The target is a DUF4174 domain-containing protein from Ferruginibacter sp.

Target sequence: MNQMIFFSTMIVCLSGIVSSDTDKRQLLLFTQNKDTGLAEKQLAIWTEAQAEMQERDLTITVIAGNELLYKKYKVDSQTDFTVILLGKDGIEKLRTQNLLTANKLFALIDAMPMRRQEMRKKEKNQ

Starting minibinder: MDIDLALLIYKLLRSSNPRVREAGRRLSRVLAEEPPDEIEREFDRLVRNVPVSRASDRELERLARRVARILDRYERRRRRRRRRRRQ

Co-folded model of the target and the binder:
Amino acid sequence: MNQMIFFSTMIVCLSGIVSSDTDKRQLLLFTQNKDTGLAEKQLAIWTEAQAEMQERDLTITVIAGNELLYKKYKVDSQTDFTVILLGKDGIEKLRTQNLLTANKLFALIDAMPMRRQEMRKKEKNQ
Amino acid sequence: MDIDLALLIYKLLRSSNPRVREAGRRLSRVLAEEPPDEIEREFDRLVRNVPVSRASDRELERLARRVARILDRYERRRRRRRRRRRQ
Repeated sequence: MNQMIFFSTMIVCLSGIVSSDTDKRQLLLFTQNKDTGLAEKQLAIWTEAQAEMQERDLTITVIAGNELLYKKYKVDSQTDFTVILLGKDGIEKLRTQNLLTANKLFALIDAMPMRRQEMRKKEKNQ
Repeated sequence: MDIDLALLIYKLLRSSNPRVREAGRRLSRVLAEEPPDEIEREFDRLVRNVPVSRASDRELERLARRVARILDRYERRRRRRRRRRRQ
């Protein structure tokens, strides 16, 4: 009796963890694989700041030729370059068709309530 | 991990070889679908062993073939699971 109830609860909790929260913030890089160079420049910026991005739990997803994701995020298929930042709650926090500098990205993240709480916890780390 | 893998996808997508470009598109699609951790770790191990930023065209072609083999194995496992769920 109790094992079936706990098993069902565990399945729902695992689905909720995967679907509602992650331990990562996501940068979605939409590129049309055109020769504008913006995607290459964007990745170079983030490569130079890799340690600071890892400290903020950032992950990068390159999206090309995926009509479902272009539609899901309402990214114009004729735009060569779009960056979207998703918080750990999966909610869009920023969208731009221009290069996103590391300083601008980190300033935005560091102002978020969840990030400020994370930094307070790290300062009090046992 | 994520930046090296993102860089791999981008370089594959820019290749003059259509088979290499297709490997990049497949990898992008699978990673955007939140694959099992084991598959993502397998790709992370792939890029850890090769400096993608300095990869030659020949090295990218070899990486694309390795990517395709991993993806083919993953897709076969998914098809077996789907068949069992129908039974």

All structures and changes in binding described here were predicted by computation, not measured.

## Round 1: position 6

The mutation p.Ala6Asn scored far below the starting design, which remained the parent. Ala6, in the binder's first helix, had rested against target Ile60, and with asparagine there the complex could not be modelled reliably. A larger, polar side chain probably fit poorly against this hydrophobic strand residue.

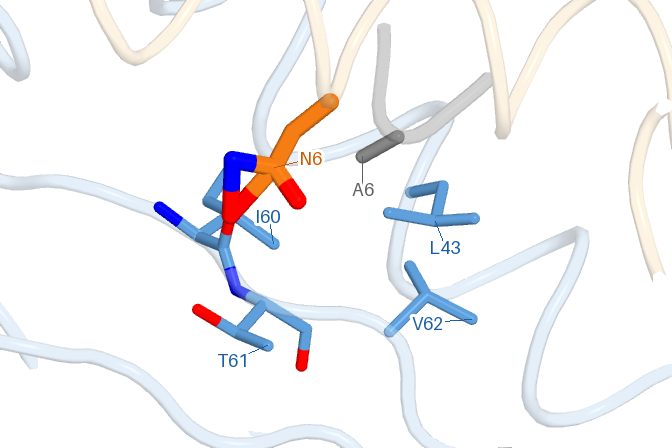
The p.Ala6Asn site, with the old side chain in gray, the new one in orange, and target Leu43, Ile60, Thr61 and Val62 in blue. Dashes in these pictures mark polar contacts in a single prediction; the description keeps to bonds found in a majority of the models.

## Round 2: helix 1 and a loop

Together, p.Ala6Trp, p.Tyr10Arg, p.Arg14Tyr and p.Glu34Tyr ranked much worse than the parent. No dependable binding mode emerged. Tryptophan may have crowded target Ile60, and binder Tyr10 had covered target Ala39, Glu40 and Leu43, but the four effects could not be separated.

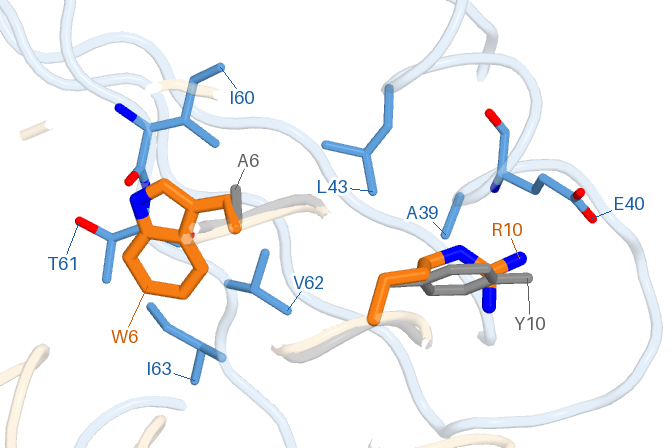
The p.Tyr10Arg and p.Ala6Trp side chains, overlaid on the parent's pose near target Glu40, Leu43 and Ile60.

## Round 3: the N-terminus

The calculation favored p.Met1Ser, p.Asp2Tyr and p.Ile3Val, and this variant became the parent. Ser1 formed a hydrogen bond to target Gln50, which methionine had only grazed. Tyr2 lay against target Thr59 in place of aspartate's hydrogen bond, while Val3 kept isoleucine's contacts with target Trp46, Thr47, Gln50 and Ile60. Any of the three could have contributed.

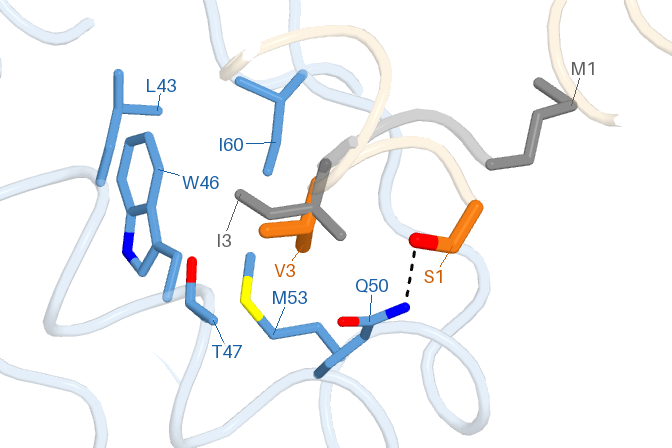
The p.Ile3Val and p.Met1Ser sites beside target Trp46, Thr47, Gln50 and Ile60.

## Round 4: position 1

With p.Ser1Lys, the design scored far below the parent. Lysine still touched target Gln50 but lost serine's hydrogen bond. That suggests a short polar side chain suits this spot, although one bond hardly explains so large a drop.

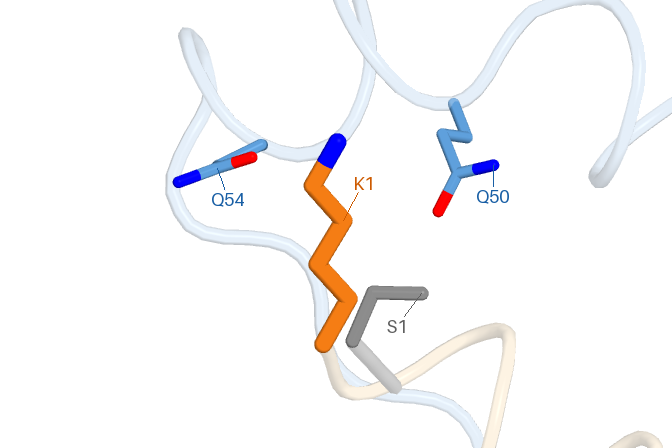
The p.Ser1Lys site with target Gln50 and Gln54.

## Round 5: helices 1 and 2 and a loop

The set p.Tyr2Arg, p.Ala6Val, p.Ala32Ile and p.Glu34Tyr was strongly disfavored. The binder could not be placed with confidence, leaving no new contacts to inspect. Given round 1, branched valine may have been too large beside target Ile60, though it was not tested alone.

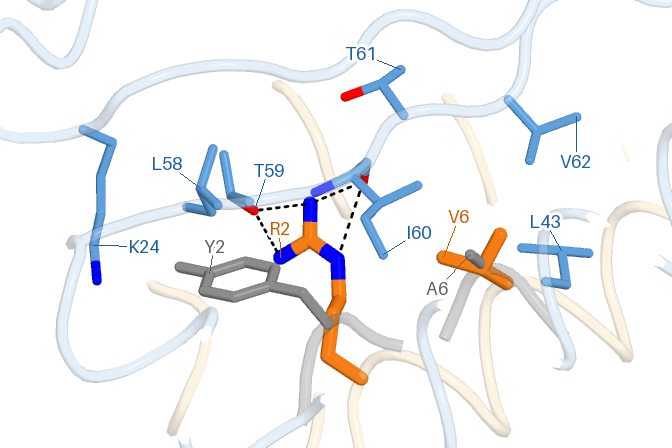
The p.Ala6Val and p.Tyr2Arg sites near target Lys24, Thr59 and Ile60.

## Round 6: position 10

On its own, p.Tyr10Arg ranked worse than the parent. Arginine made a salt bridge with target Glu40 and a hydrogen bond to the backbone of target Gln32, but gave up tyrosine's contact with target Leu43 and its bond to target Asp35. Charge pairing apparently could not replace an aromatic ring lying against this target helix.

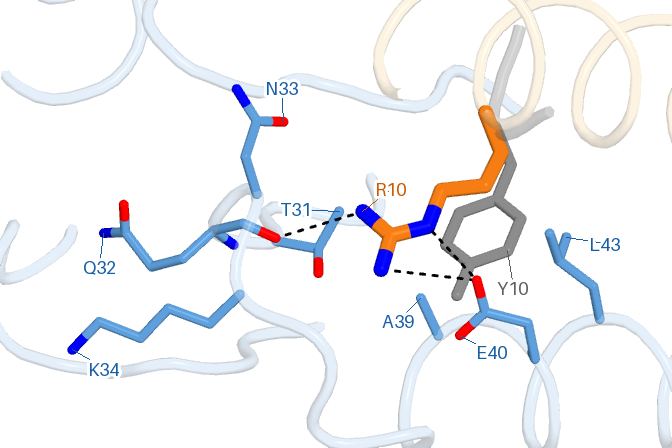
The p.Tyr10Arg site among target Gln32, Ala39, Glu40 and Leu43.

## Round 7: positions 5, 34, 84 and 86

Combining p.Leu5Ile, p.Glu34Leu, p.Arg84Leu and p.Arg86Pro scored above the parent, and all four were carried forward. In the loop after binder helix 2, Glu34 had only brushed the target, whereas leucine settled against target Thr22, Lys24 and Gln26. Binder Tyr2 and Tyr10 also gained hydrogen bonds to target Lys24 and Glu40, respectively. The other mutated positions made no lasting contact, so Leu34 is a plausible but unproven contributor.

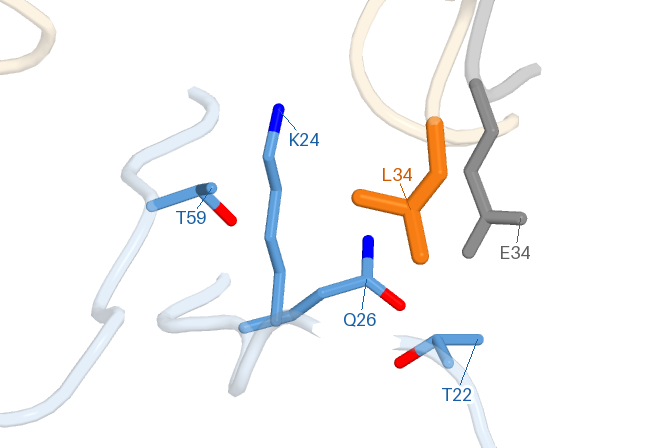
The p.Glu34Leu site with target Thr22, Lys24 and Gln26.

## Round 8: helices 1 and 3

A variant carrying p.Tyr2Gln, p.Ala6Phe, p.Arg14Gln and p.Glu40Leu ranked far worse. It gave no reliable complex. In the parent, binder Tyr2 and Glu40 had both engaged target Lys24, by a hydrogen bond and a salt bridge. Losing these may have mattered, as may another bulky residue at position 6.

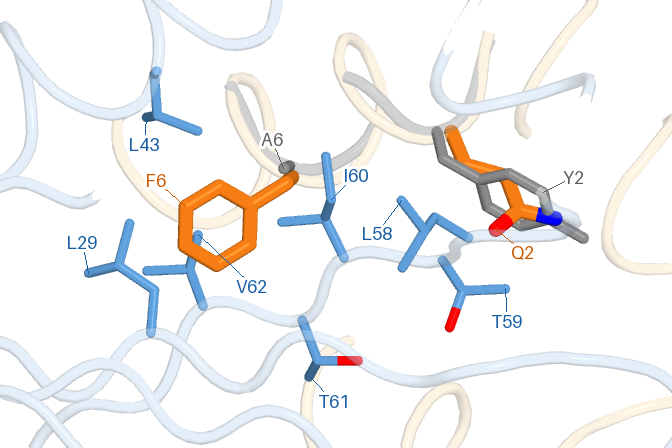
The p.Ala6Phe and p.Tyr2Gln side chains, overlaid on the parent's pose near target Thr59, Ile60 and Val62.

## Round 9: along helix 1

The mutations p.Tyr2Gln, p.Val3Met and p.Leu13Phe scored about level with the parent and were not kept. Gln2 bonded to the backbone of target Leu58 and Ile60, Met3 kept valine's partners, and Phe13 reached target loop residues including Asn33 and Ala64. The binder shifted, however, and its Ala6 left target Ile60, so gains and losses may have cancelled.

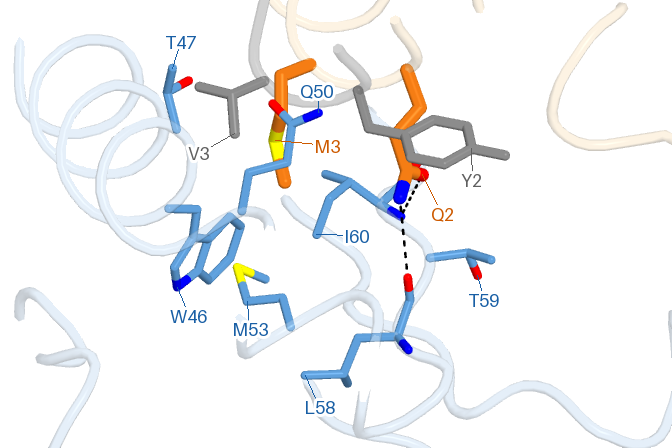
The p.Val3Met and p.Tyr2Gln sites beside target Trp46, Gln50, Leu58 and Ile60.

## Round 10: position 10 and helix 2

The calculation strongly disfavored p.Tyr10Asn, p.Ser28Asn, p.Leu31Met and p.Ala32Arg. In a shifted pose, Asn10 only skimmed the broad patch tyrosine had covered, including target Leu43 and Val62. Asn28 retained the hydrogen bond to the target Val62 backbone, while Arg32 touched target Thr61 instead of bonding to Gln26. The missing ring was probably part of the cost.

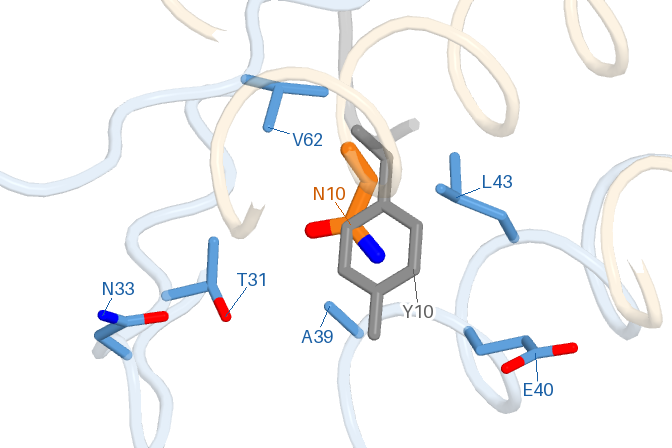
The p.Tyr10Asn site among target Thr31, Ala39, Glu40, Leu43 and Val62.

## Round 11: polar substitutions

Introducing p.Tyr2Ser, p.Arg29Ser, p.Ala32Gln and p.Glu40Asp left the ranking essentially unchanged, so the parent stayed. Ser2, Ser29 and Gln32 made hydrogen bonds to target Thr59, Asn66 and Tyr73, respectively, but the shorter Asp40 lost the salt bridge to target Lys24. Surface hydrogen bonds compete with water, which may have limited their value.

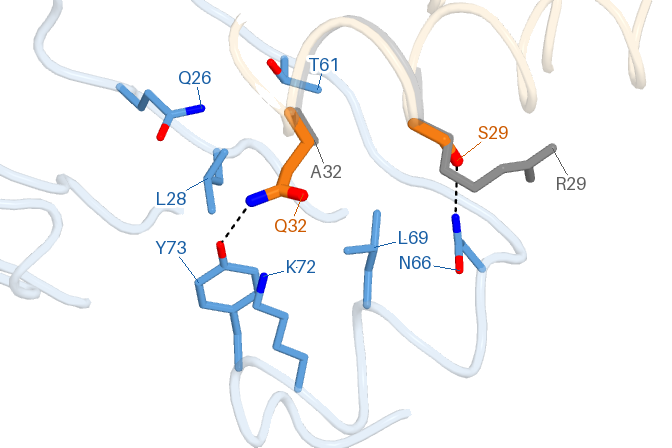
The p.Ala32Gln and p.Arg29Ser sites near target Gln26, Asn66, Leu69 and Tyr73.

## Round 12: positions 10, 28 and 37

The trio p.Tyr10Phe, p.Ser28Gly and p.Asp37Asn scored far below the parent. Phenylalanine stayed against the target helix but had no hydroxyl for target Glu40. Gly28 lost the bond to the target Val62 backbone, and Asn37 lost a salt bridge to target Lys24. Each mutation removed a polar interaction, and glycine may also have loosened binder helix 2.

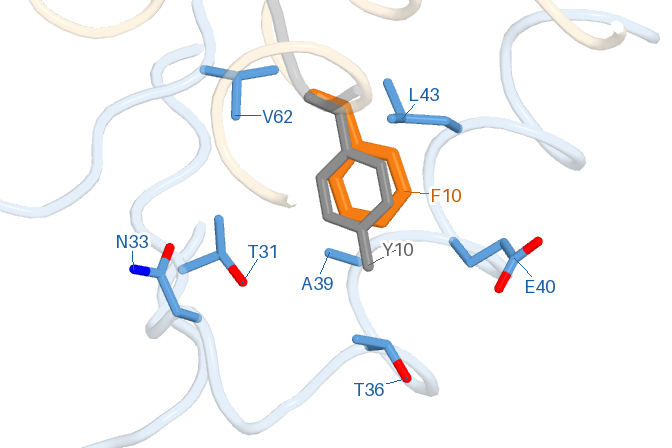
The p.Tyr10Phe site with target Ala39, Glu40 and Leu43.

## Round 13: positions 13, 29 and 34

Neither favored nor disfavored, the combination p.Leu13Met, p.Arg29Met and p.Leu34Tyr was set aside. Met13 touched target Ala64 instead of Val62, Met29 reached target Leu69, and Tyr34 bonded to target Gln26 while leaving Lys24. These positions seemed able to trade contacts with little net effect.

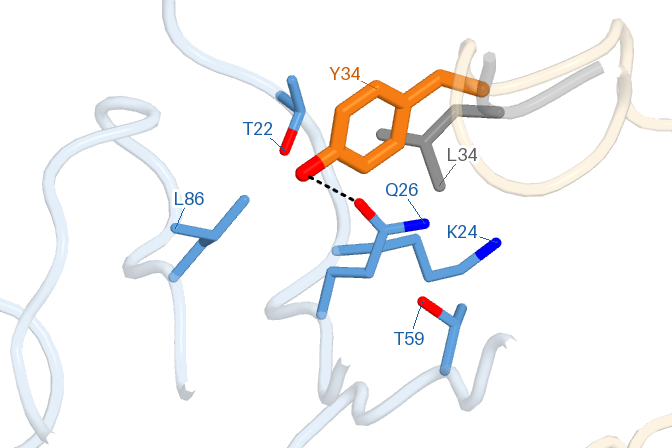
The p.Leu34Tyr site beside target Thr22, Lys24 and Gln26.

## Round 14: helices 1 and 2

With p.Tyr2Glu, p.Leu13Gly, p.Arg25Gly and p.Leu31Phe, the design ranked worse. Glu2 formed a salt bridge with target Lys24, and the Phe31 backbone bonded to target Thr61, but Gly13 lost leucine's contact with target Val62. That loss, plus two flexible glycines within helices, may have outweighed the gains.

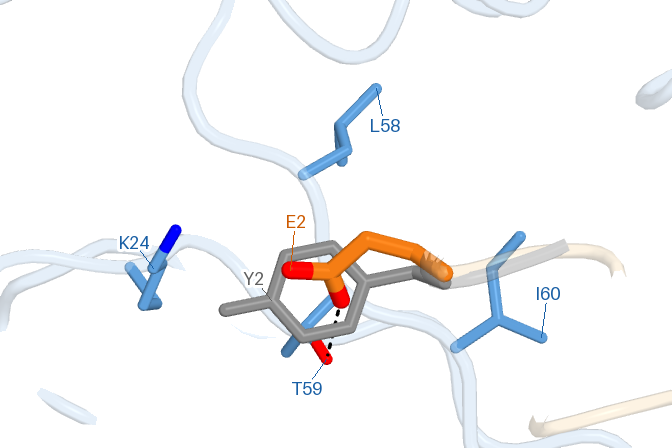
The p.Tyr2Glu site with target Lys24 and Thr59.

## Round 15: positions 2, 3, 31 and 55

The set p.Tyr2Asn, p.Val3Ile, p.Leu31Met and p.Ala55Val roughly tied with the parent and was not retained. Asn2 bonded to target Thr59 and the Ile60 backbone, Ile3 kept valine's partners, and the other two made little or no contact. Perhaps offsetting the new bonds, the binder moved and its Tyr10 lost contact with target Thr31 and Val62.

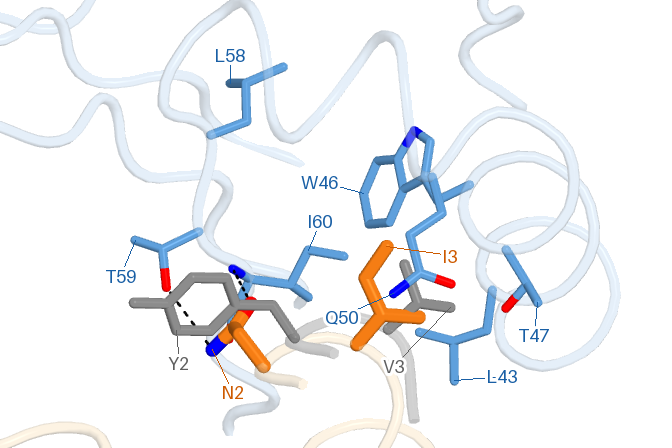
The p.Val3Ile and p.Tyr2Asn sites near target Trp46, Gln50, Thr59 and Ile60.

## Round 16: position 9

The single mutation p.Ile9Thr scored above the parent and was carried forward. Like isoleucine, threonine leaned on target Val62 from helix 1. The gains appeared in helix 2, where the binder's Leu31 backbone formed hydrogen bonds to target Gln26 and Thr61. The smaller side chain may have let that helix settle closer, since the local contact alone does not explain the improvement.

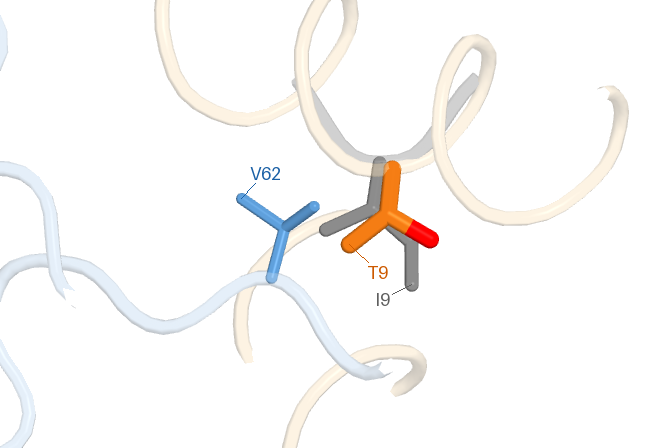
The p.Ile9Thr site against target Val62.

## Round 17: positions 9, 14 and 32

Against the new parent, p.Thr9Tyr, p.Arg14Ile and p.Ala32Leu ranked much worse. No trustworthy pose was found. Tyrosine may have been too large beside target Val62, and isoleucine could not reproduce arginine's side-chain bond to the target Asn33 backbone, but neither mutation was isolated.

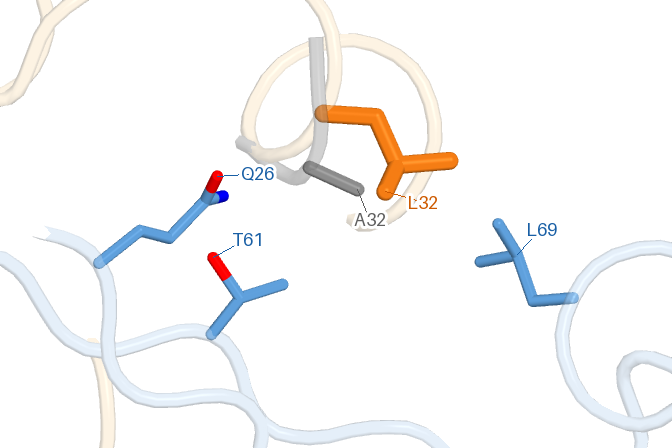
The p.Ala32Leu side chain, overlaid on the parent's pose near target Gln26, Thr61 and Leu69.

## Round 18: positions 4, 13 and 34

The calculation disfavored p.Asp4Ala, p.Leu13Trp and p.Leu34Phe. Trp13 lay against target Ala64 and Gly65 instead of Val62, while Ala4 and Phe34 made no persistent contact. The binder shifted, losing the bonds from its Tyr10 to target Glu40 and from its Leu31 to target Gln26. The larger rings may have displaced it.

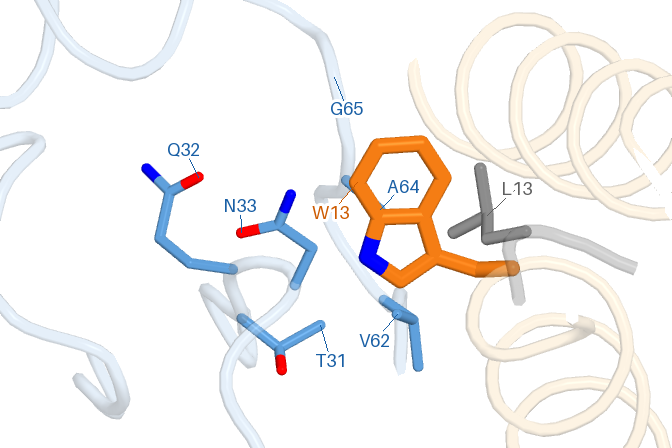
The p.Leu13Trp site among target Asn33, Val62, Ala64 and Gly65.

## Round 19: position 28

Alone, p.Ser28Leu scored far below the parent. Serine had tied binder helix 2 to the target Val62 backbone, and with leucine the binder's placement became uncertain. Leucine's side chain cannot make that hydrogen bond and probably also crowded the strand.

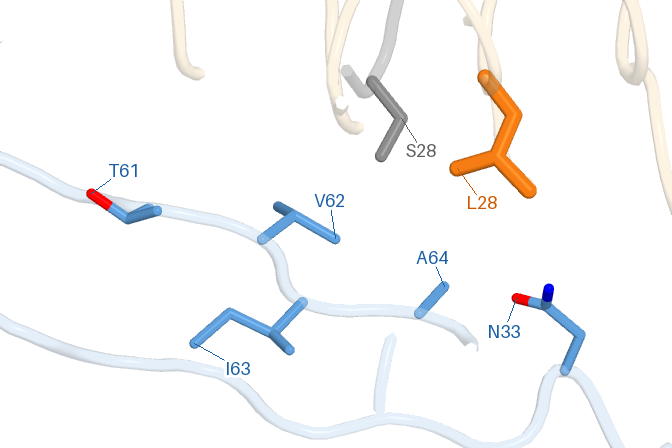
The p.Ser28Leu site beside target Thr61, Val62, Ile63 and Ala64.

## What the predictions favor

The best design came from round 16 and ranked far better than the start. It carried p.Met1Ser, p.Asp2Tyr, p.Ile3Val, p.Leu5Ile, p.Ile9Thr, p.Glu34Leu, p.Arg84Leu and p.Arg86Pro.

Final sequence: SYVDIALLTYKLLRSSNPRVREAGRRLSRVLAELPPDEIEREFDRLVRNVPVSRASDRELERLARRVARILDRYERRRRRRRRLRPQ

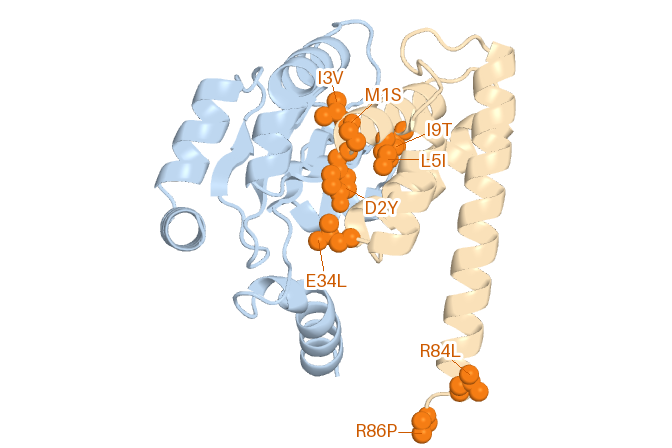
The final complex, with the target in pale blue, the binder in pale orange and side chains that differ from the start as orange spheres.

The predictions favor a binder that fits closely along the target strand from Thr59 to Val62 and covers the neighboring helix. In binder helix 1, that means alanine at 6 against target Ile60, threonine over isoleucine at 9, and an aliphatic residue at 3 by target Trp46. Tyrosine is preferred at 10, with its ring on target Leu43 and Val62 and a hydrogen bond to target Glu40.

Small hydrogen-bonding residues are favored at binder positions 1 and 28, where serines reach target Gln50 and the Val62 backbone. The binder backbone at 31 and 32 bonds to target Gln26, with Leu34 alongside. Positions 2 and 29 appear more tolerant, and 13 seems to suit a medium-sized hydrophobic residue.

The clearest things to avoid are Lys1, Asn6, Arg10 and Leu28 in the binder, each disfavored alone. Combined mutations also argue, less directly, against any enlargement at 6, glycines in the contacting helices, and new contacts that come at the expense of Tyr10's fit.